Substitutions in a minibinder against a Campylobacter Fic/DOC family protein

The target is a Fic/DOC family protein from Campylobacter.

Target sequence: MKESNEELFKKLIADNKLGIKDEKLFDKESRKYTLVRTKEIIKTPIKGNFDYQHLKNIHKYIFQDVFRWAGKDRNDMKIYGFMSKENSVFCAGEYIPKEAEKIFTNLENQNYFKDCKDLNHFAKNISNFMSDLNALHPFREGKQLEHKFYKIR

Starting binder sequence: MKKIYKDKEILEFLKQLAKIILKFDDDDDDKEELREILKEIDENESVDDESVQFVFILLAKNFFFSPDIFDFVSKKIFGQDFPDIIIKI

Predicted structure:
């Protein structure tokens, strides 16, 4: 008998690499590791083609000290169905590969924002891309305890 | 020596980035620092180099922007590559 998605998410949160179950302490300690790793990739960029796999590789590097699932999306982990957080509904796990392809094809078609004429156009394009990534929400985060399904089927 | 940015276009861009990050970053310490940066931009009509670097660090952390995507912005705003901004501090 398979667990509910909520119970699965609670298990994923509880099984972090830091061995910290207190959410406030986990947040503070995980931030220390992820900021260090982020500064490292800025100094020595991760090679890639600005596609979805490149995003997964960046996530793996940033979160490698914090999550056993760093670099693995919800589809990789077979976490299916719709997921939500604070009234936002995210892409169903089974559709992540297809929806990610659409997002990154659009990025390629926009020439990776290199053709923006000024900073306002660049910021708007970044905002749109970030909104699309947030709606995709491909990775499981260790501190989100209020996942709900708005649509079943 | 601490670099200060007062150019209106740069300040508005950094405010836009900070507000975008605030919508999606759910780390309370990140949010608090971003709100302090927004407050100082509004009060001082300026921002220091360390605050700018923090905004870009959080952008990379939350949205995995590689230096290649930032090349246009880094050279136009700062006259150098994004990694150089971080390293030379």
């Amino acid at each position: 008998m398979k667990e509910s998605n909520e119970e699965l998410f609670k298990k994923l949160i509880a099984d972090n690499k830091l061995g910290i179950k207190d959410e406030k302490l986990f947040d503070k300690e995980s931030r220390k590791y992820t900021l260090v790793r982020t500064k490292e990739i800025i100094k020595t960029p991760i090679k890639g083609n600005f596609d979805y796999q490149h995003l997964k590789n960046i996530h793996k590097y940033i979160f490698q000290d914090v999550f056993r699932w760093a670099g693995k999306d919800r589809n990789d982990m077979k976490i299916y169905g719709f997921m939500s957080k604070e009234n936002s509904v995210f892409c169903a796990g089974e559709y992540i590969p297809k929806e990610a392809e659409k997002i990154f094809t659009n990025l390629e078609n926009q020439n990776y924002f290199k053709d923006c004429k000024d900073l306002n156009h660049f910021a708007k394009n970044i905002s749109n891309f970030m909104s699309d990534l947030n709606a995709l929400h491909p990775f499981r985060e260790g501190k989100q305890l209020e996942h709900k399904f708005y649509k079943i089927r | 020596m601490k670099k200060i940015y007062k150019d209106k276009e740069i300040l508005e861009f950094l405010k836009q980035l900070a507000k975008i990050i605030l919508k999606f970053d759910d780390d309370d310490d990140d949010k608090e620092e971003l709100r302090e940066i927004l407050k100082e931009i509004d009060e001082n009509e300026s921002v220091d180099d360390e605050s700018v670097q923090f905004v870009f660090i959080l952008l990379a952390k939350n949205f995995f922007f590689s230096p290649d995507i930032f090349d246009f912005v880094s050279k136009k705003i700062f006259g150098q590559d994004f990694p150089d901004i971080i390293i030379k501090i």

All structures and binding effects here are computed rather than measured, and may be mistaken.

Should the binder carry D26->G, D29->E, K61->Q and F63->Y, its affinity is predicted to fall, so the starting design remains the reference. Binder loop residue 26 and helix 2 residue 29 lose their salt bridges to target K85 and K28. In helix 3, Q61 adds a hydrogen bond to target T38, but Y63 leaves target M130 and only grazes L133. Its hydroxyl may suit that greasy surface poorly.

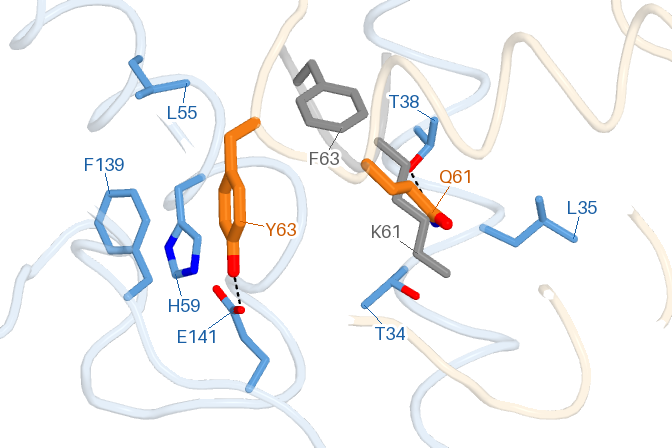
K61->Q and F63->Y near target T38, L55 and H59, with old side chains gray, new ones orange and target residues blue. The close-ups each come from a single predicted structure, whose polar contacts are dashed; the discussion ignores those that don't recur across predictions.

Modeling suggests that, with I20->T and V73->Q, the binder gains affinity, and this mutant becomes the reference. In helix 1, T20 keeps the isoleucine's contacts with target S127 and M130. In helix 4, V73 lay against target L119 and F122; the longer, polar Q73 still meets F122 and hydrogen-bonds to the backbone of target F113 and C116. These bonds plausibly help, although neither substitution is tested alone.

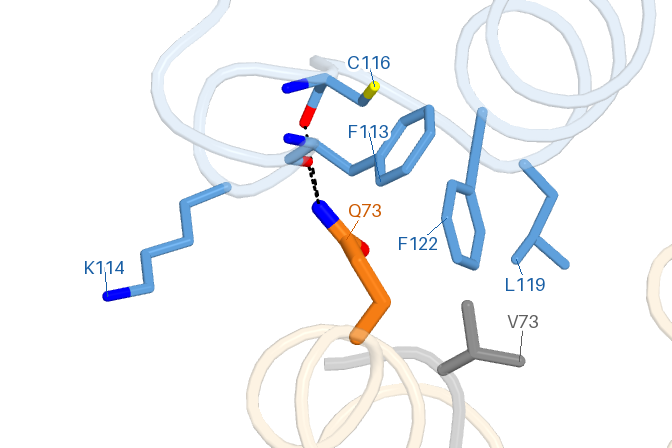
V73->Q beside target F113, K114, C116, L119 and F122.

The combination of E9->Q, D26->N, E33->Q and P83->N is a predicted gain for binding and is carried forward as the reference. In helix 5, P83 only brushed the target, whereas N83 hydrogen-bonds to the backbone of target I42. Binder residue 9 stays marginal, while 26 and 33 give up salt bridges to target K85 and R31. The binder also repositions, bringing its L17, K61 and F63 against target A123, F149 and F129, respectively. The benefit may come from this new fit as much as from any one side chain.

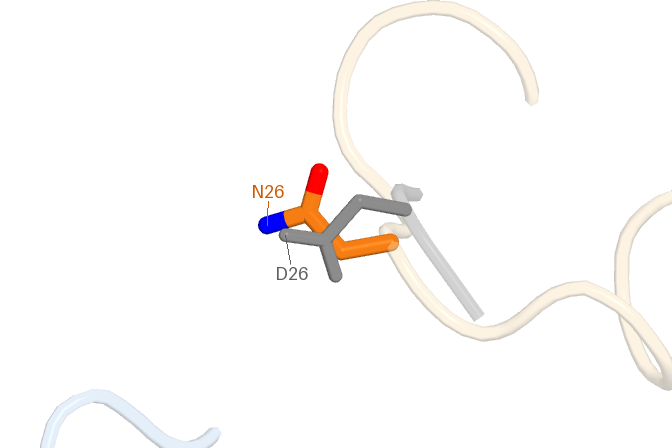
D26->N, with the old binder overlaid on the new pose and no target residue near enough to draw.

Benchmarked against the reference, the mutant with K61->Q and F64->G ranks lower for predicted binding. Binder F64, in the loop after helix 3, rested on target L55, H59 and F63, and glycine has no side chain to cover that largely hydrophobic patch. Binder residue 61 trades target K148 and F149 for T38 and I62 as the binder moves. Its hydrogen bond to T38 apparently does not compensate.

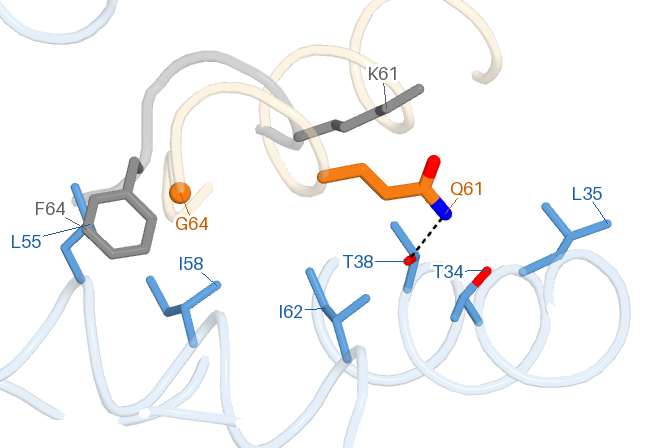
K61->Q and F64->G near target T38, L55, I58 and I62, with the old binder overlaid on the new pose.

With N26->D and I69->M, the binder's affinity is expected to drop. Binder D26 restores the salt bridge to target K85. In helix 4, however, I69 nestled among target F50, L107, Y112 and F113, and M69 retains only the phenylalanines. A branched side chain may fill this hydrophobic site better than flexible methionine.

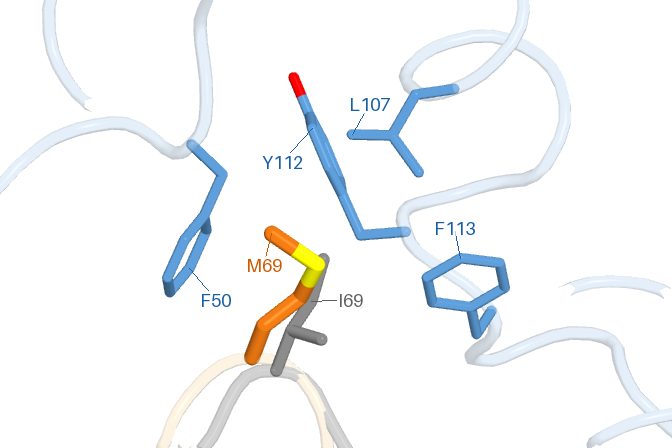
I69->M among target F50, L107, Y112 and F113.

Modeling suggests that, upon Q9->M, E12->S, Q16->F and K61->V, the binder loses much of its affinity. No reliable bound structure emerges, so only the old contacts offer clues. Binder Q9 and E12 were peripheral, but Q16 in helix 1 hydrogen-bonded to target N120, which phenylalanine's ring cannot reproduce. Valine may also be too short to follow binder K61 to target K148 and F149.

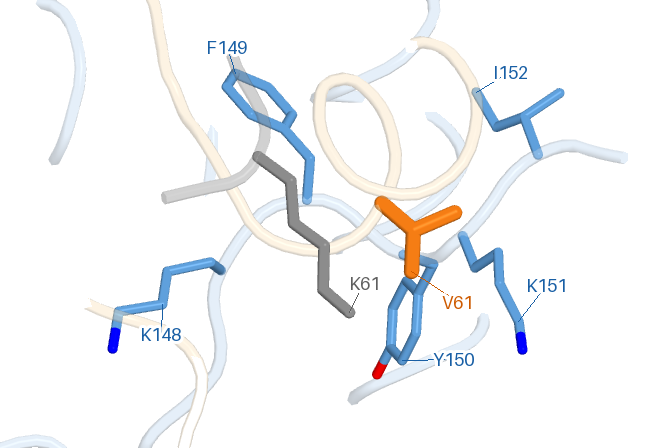
K61->V near target K148 and F149, with the mutant overlaid on the earlier design's pose.

Together, Q16->I, S66->P, F82->L and I86->F are a large predicted loss for binding. Binder I16 keeps target A123 but forfeits the N120 hydrogen bond. In helix 5, F86 loses the isoleucine's contact with target I42, and residue 82 stays off the interface. Loop residue P66 adds target H54 and I58 to its F50 contact, but the binder shifts, perhaps partly because proline constrains the backbone.

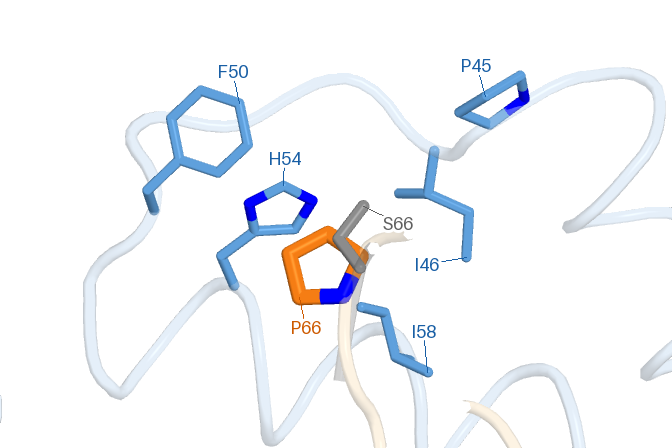
S66->P beside target F50, H54 and I58.

Set against the reference, the mutant with E12->R, Q16->V, L59->I and F64->L is predicted to bind less well. Binder V16 cannot hydrogen-bond to target N120, and in helix 3, I59 loses the leucine's contact with target M130. In the altered pose, binder R12 reaches target L119, while L64 keeps target L55 and H59 and exchanges F63 for I58 and F139. That patch stays covered, so the cost may lie at binder positions 16 and 59.

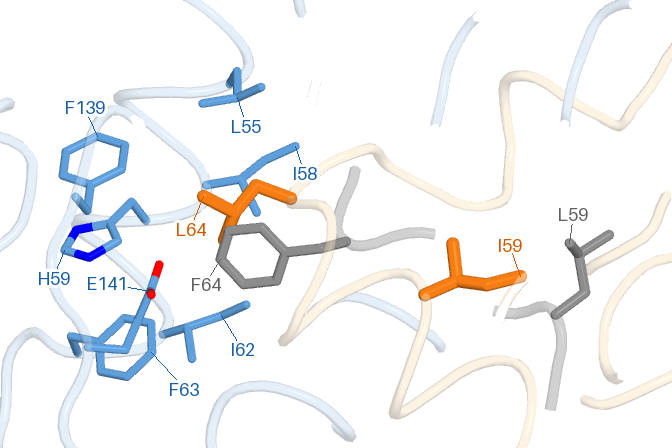
F64->L and L59->I, shown with target L55, I58, H59, F63 and F139.

Should the binder carry Q9->E, L17->E, F24->W and F70->M, its predicted affinity falls sharply, and the model cannot place it reliably. In the reference, binder L17 touches target A123 and I126, F24 lies along M130, S131 and N134, and F70 meets F113, F122 and I126. Putting a charge at the nonpolar position 17 is a likely problem, though reshaping either aromatic side chain could contribute.

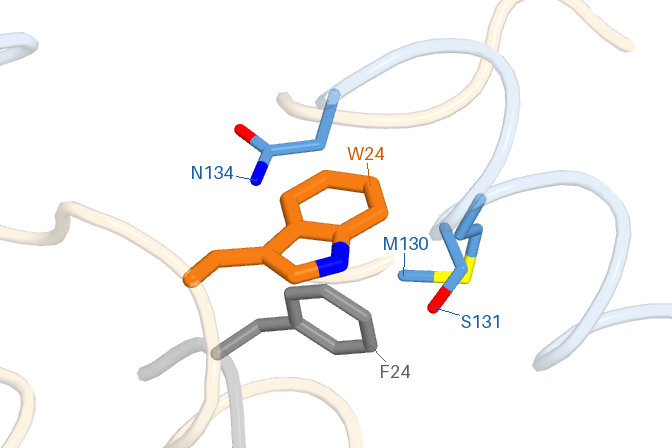
F24->W beside target M130, S131 and N134.

Modeling indicates that S66->P with I69->M costs the binder affinity. Binder P66 again adds target H54 and I58, while M69 keeps L107 and F113 but loses F50 and Y112 as the binder moves. Both mutants with M69 lose target Y112, which supports a preference for isoleucine without isolating it.

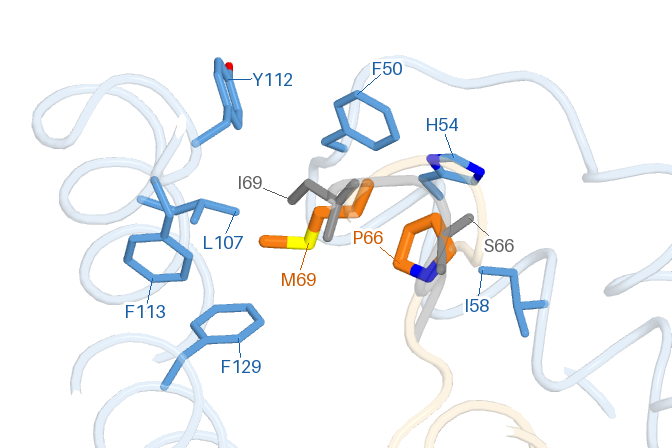
I69->M and S66->P among target F50, H54, I58, L107, Y112 and F113.

The set D27->P, I69->W, N83->A and I86->G is a large loss for modeled binding. Binder W69 reaches target F129 but leaves Y112 and F113, suggesting that extra bulk does not improve the fit. A83 and G86 both let go of target I42, removing a backbone hydrogen bond and a hydrophobic contact from helix 5. The binder settles differently, and its loop residue P27 picks up target R31.

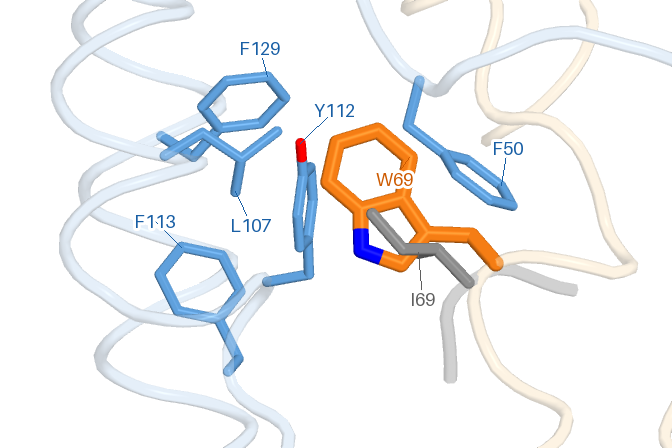
I69->W among target F50, L107, Y112, F113 and F129.

Compared with the reference, the mutant with D29->E, F54->L, K61->Y and F65->E ranks lower for predicted binding. Binder loop residue F65 sat among target F50, H54, L55, I58, F104 and F129. E65 only skims this hydrophobic pocket, probably a poor home for a carboxylate. In the changed pose, binder L54 loses target R153, Y61 moves from K148 and F149 to T38, and residue 29 still makes no lasting contact.

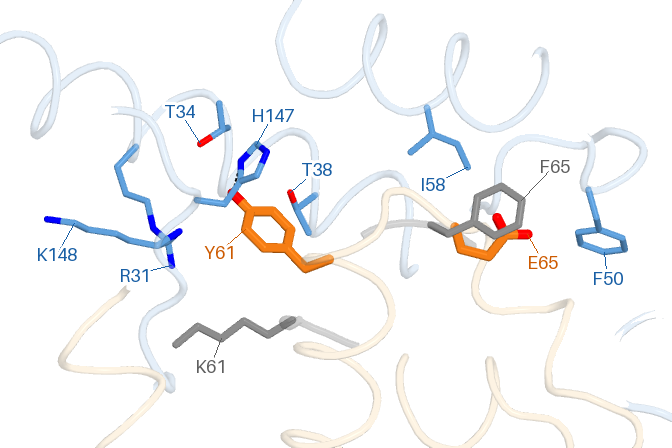
K61->Y and F65->E near target T38, F50, I58 and K148.

Given I10->L, F54->N, L59->F and Q73->I, the binder's affinity is expected to fall steeply. Binder I73 still touches target F122 but cannot form the glutamine's hydrogen bonds, which in the reference go to the backbone of F113 and K114. Binder N54 loses target R153, L10 loses a faint contact with L119, and F59 adds I126 alongside M130 as the binder shifts. The lost hydrogen bonds may account for part of the drop.

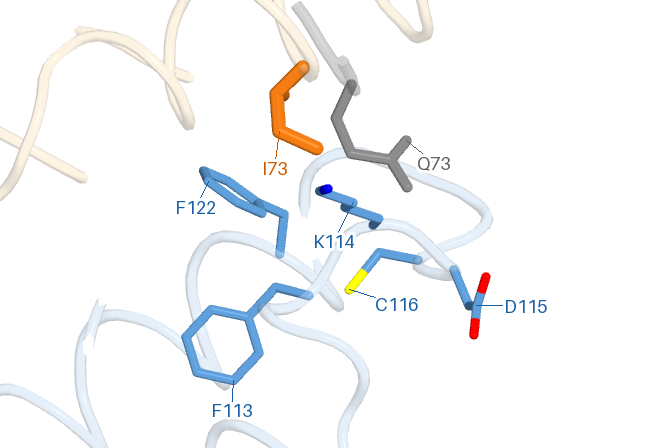
Q73->I beside target F113, K114, C116 and F122.

Modeling suggests that, with N83->P and I89->N, the binder loses affinity. Proline has no hydrogen-bond donor, so the link to the backbone of target I42 disappears, while the binder's terminal N89 only brushes target K43. This fits a useful role for N83. Binder L17 and K61 also leave target A123 and F149, but this happens in many unrelated mutants and says little about these substitutions.

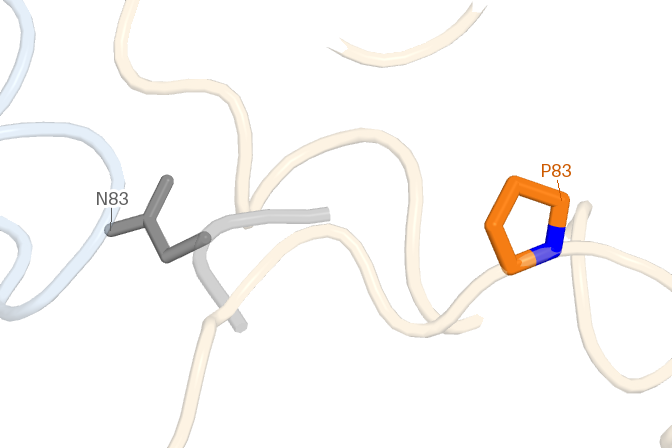
N83->P, with the old binder overlaid on the new pose and no target residue near enough to draw.

Combining F13->M, F64->M, F65->V and F70->P is a major predicted loss for binding, and yields no dependable complex. Binder F13 in helix 1 covered target L119, F122 and A123, F64 and F65 covered the region around L55, and F70 met F113, F122 and I126. Removing all these rings probably strips much of the hydrophobic interface, and proline may also distort helix 4.

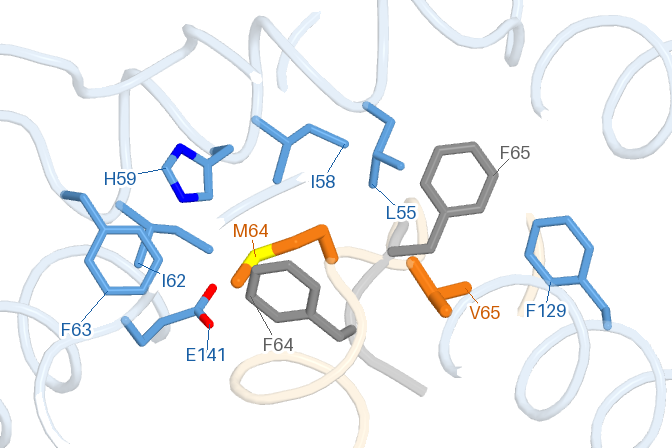
F64->M and F65->V near target L55, I58, H59, F63 and F129.

Benchmarked against the reference, the mutant with F13->M, Q16->E, Q73->Y and I77->Q ranks lower for computed binding. Binder M13 and, in helix 4, Q77 both lose target L119 and F122. As the binder moves, its E16 hydrogen-bonds to target S127 instead of N120, and Y73 bonds to the backbone of target D118 and L119 instead of F113 and K114. These replacements seem not to offset the lost hydrophobic packing.

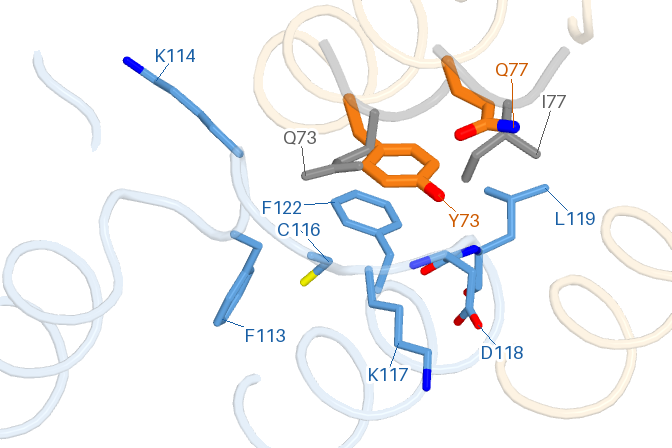
Q73->Y and I77->Q near target F113, K114, D118, L119 and F122.

Should the binder carry Q16->E and A60->N, its affinity is predicted to decline. Binder E16 keeps target A123 but loses the N120 hydrogen bond, possibly because glutamate lacks the amide donor. In helix 3, A60 made no lasting contact, and N60 only grazes target T38, I42 and I62. The binder also shifts, and its F65 loses target I58.

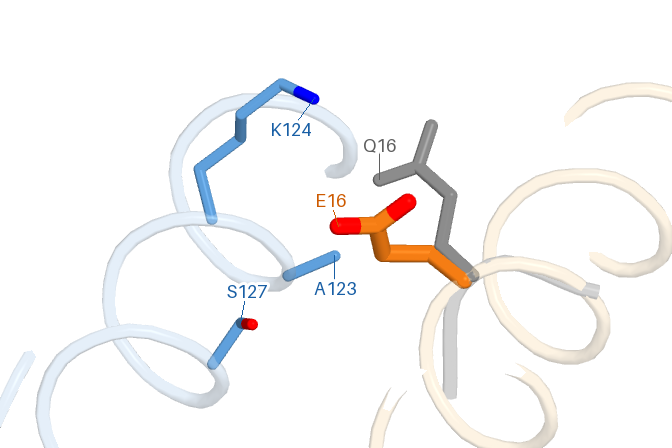
Q16->E near target A123, K124 and S127, with the old binder overlaid on the new pose.

The best design overall carries E9->Q, I20->T, D26->N, E33->Q, V73->Q and P83->N. It is predicted to bind far better than the starting binder, with a confidently modeled interface.

Final binder sequence: MKKIYKDKQILEFLKQLAKTILKFDNDDDDKEQLREILKEIDENESVDDESVQFVFILLAKNFFFSPDIFDFQSKKIFGQDFNDIIIKI

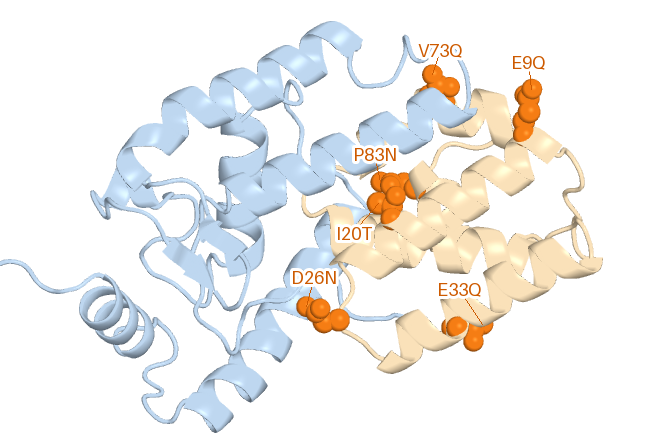
The final complex, with the target pale blue, the binder pale orange and side chains that differ from the start as orange spheres.

The predictions favor a hydrophobic interface supported by specific hydrogen bonds, although substitutions are always tested in groups, so individual preferences remain inferences. Binder F64 and F65 supply aromatic bulk around target F50, L55 and I58, and branched I69 fits among target L107, Y112 and F113. Binder F13, L17, F24, L59, F63, F70 and I77 give nonpolar cover along the target helix from L119 to N134, and I86 does the same for target I42. Amides are favored at binder positions 16, 73 and 83, reaching target N120, the backbone of F113 and K114, and the backbone of I42, respectively.

The predictions argue against charges at binder positions 17 and 65, glycine at 64 and 86, methionine or tryptophan at 69, proline at 66, 70 and 83, and the tested replacements for Q16 and K61. Salt bridges to target R31 and K85 appear dispensable, since they return in several mutants predicted to bind more weakly.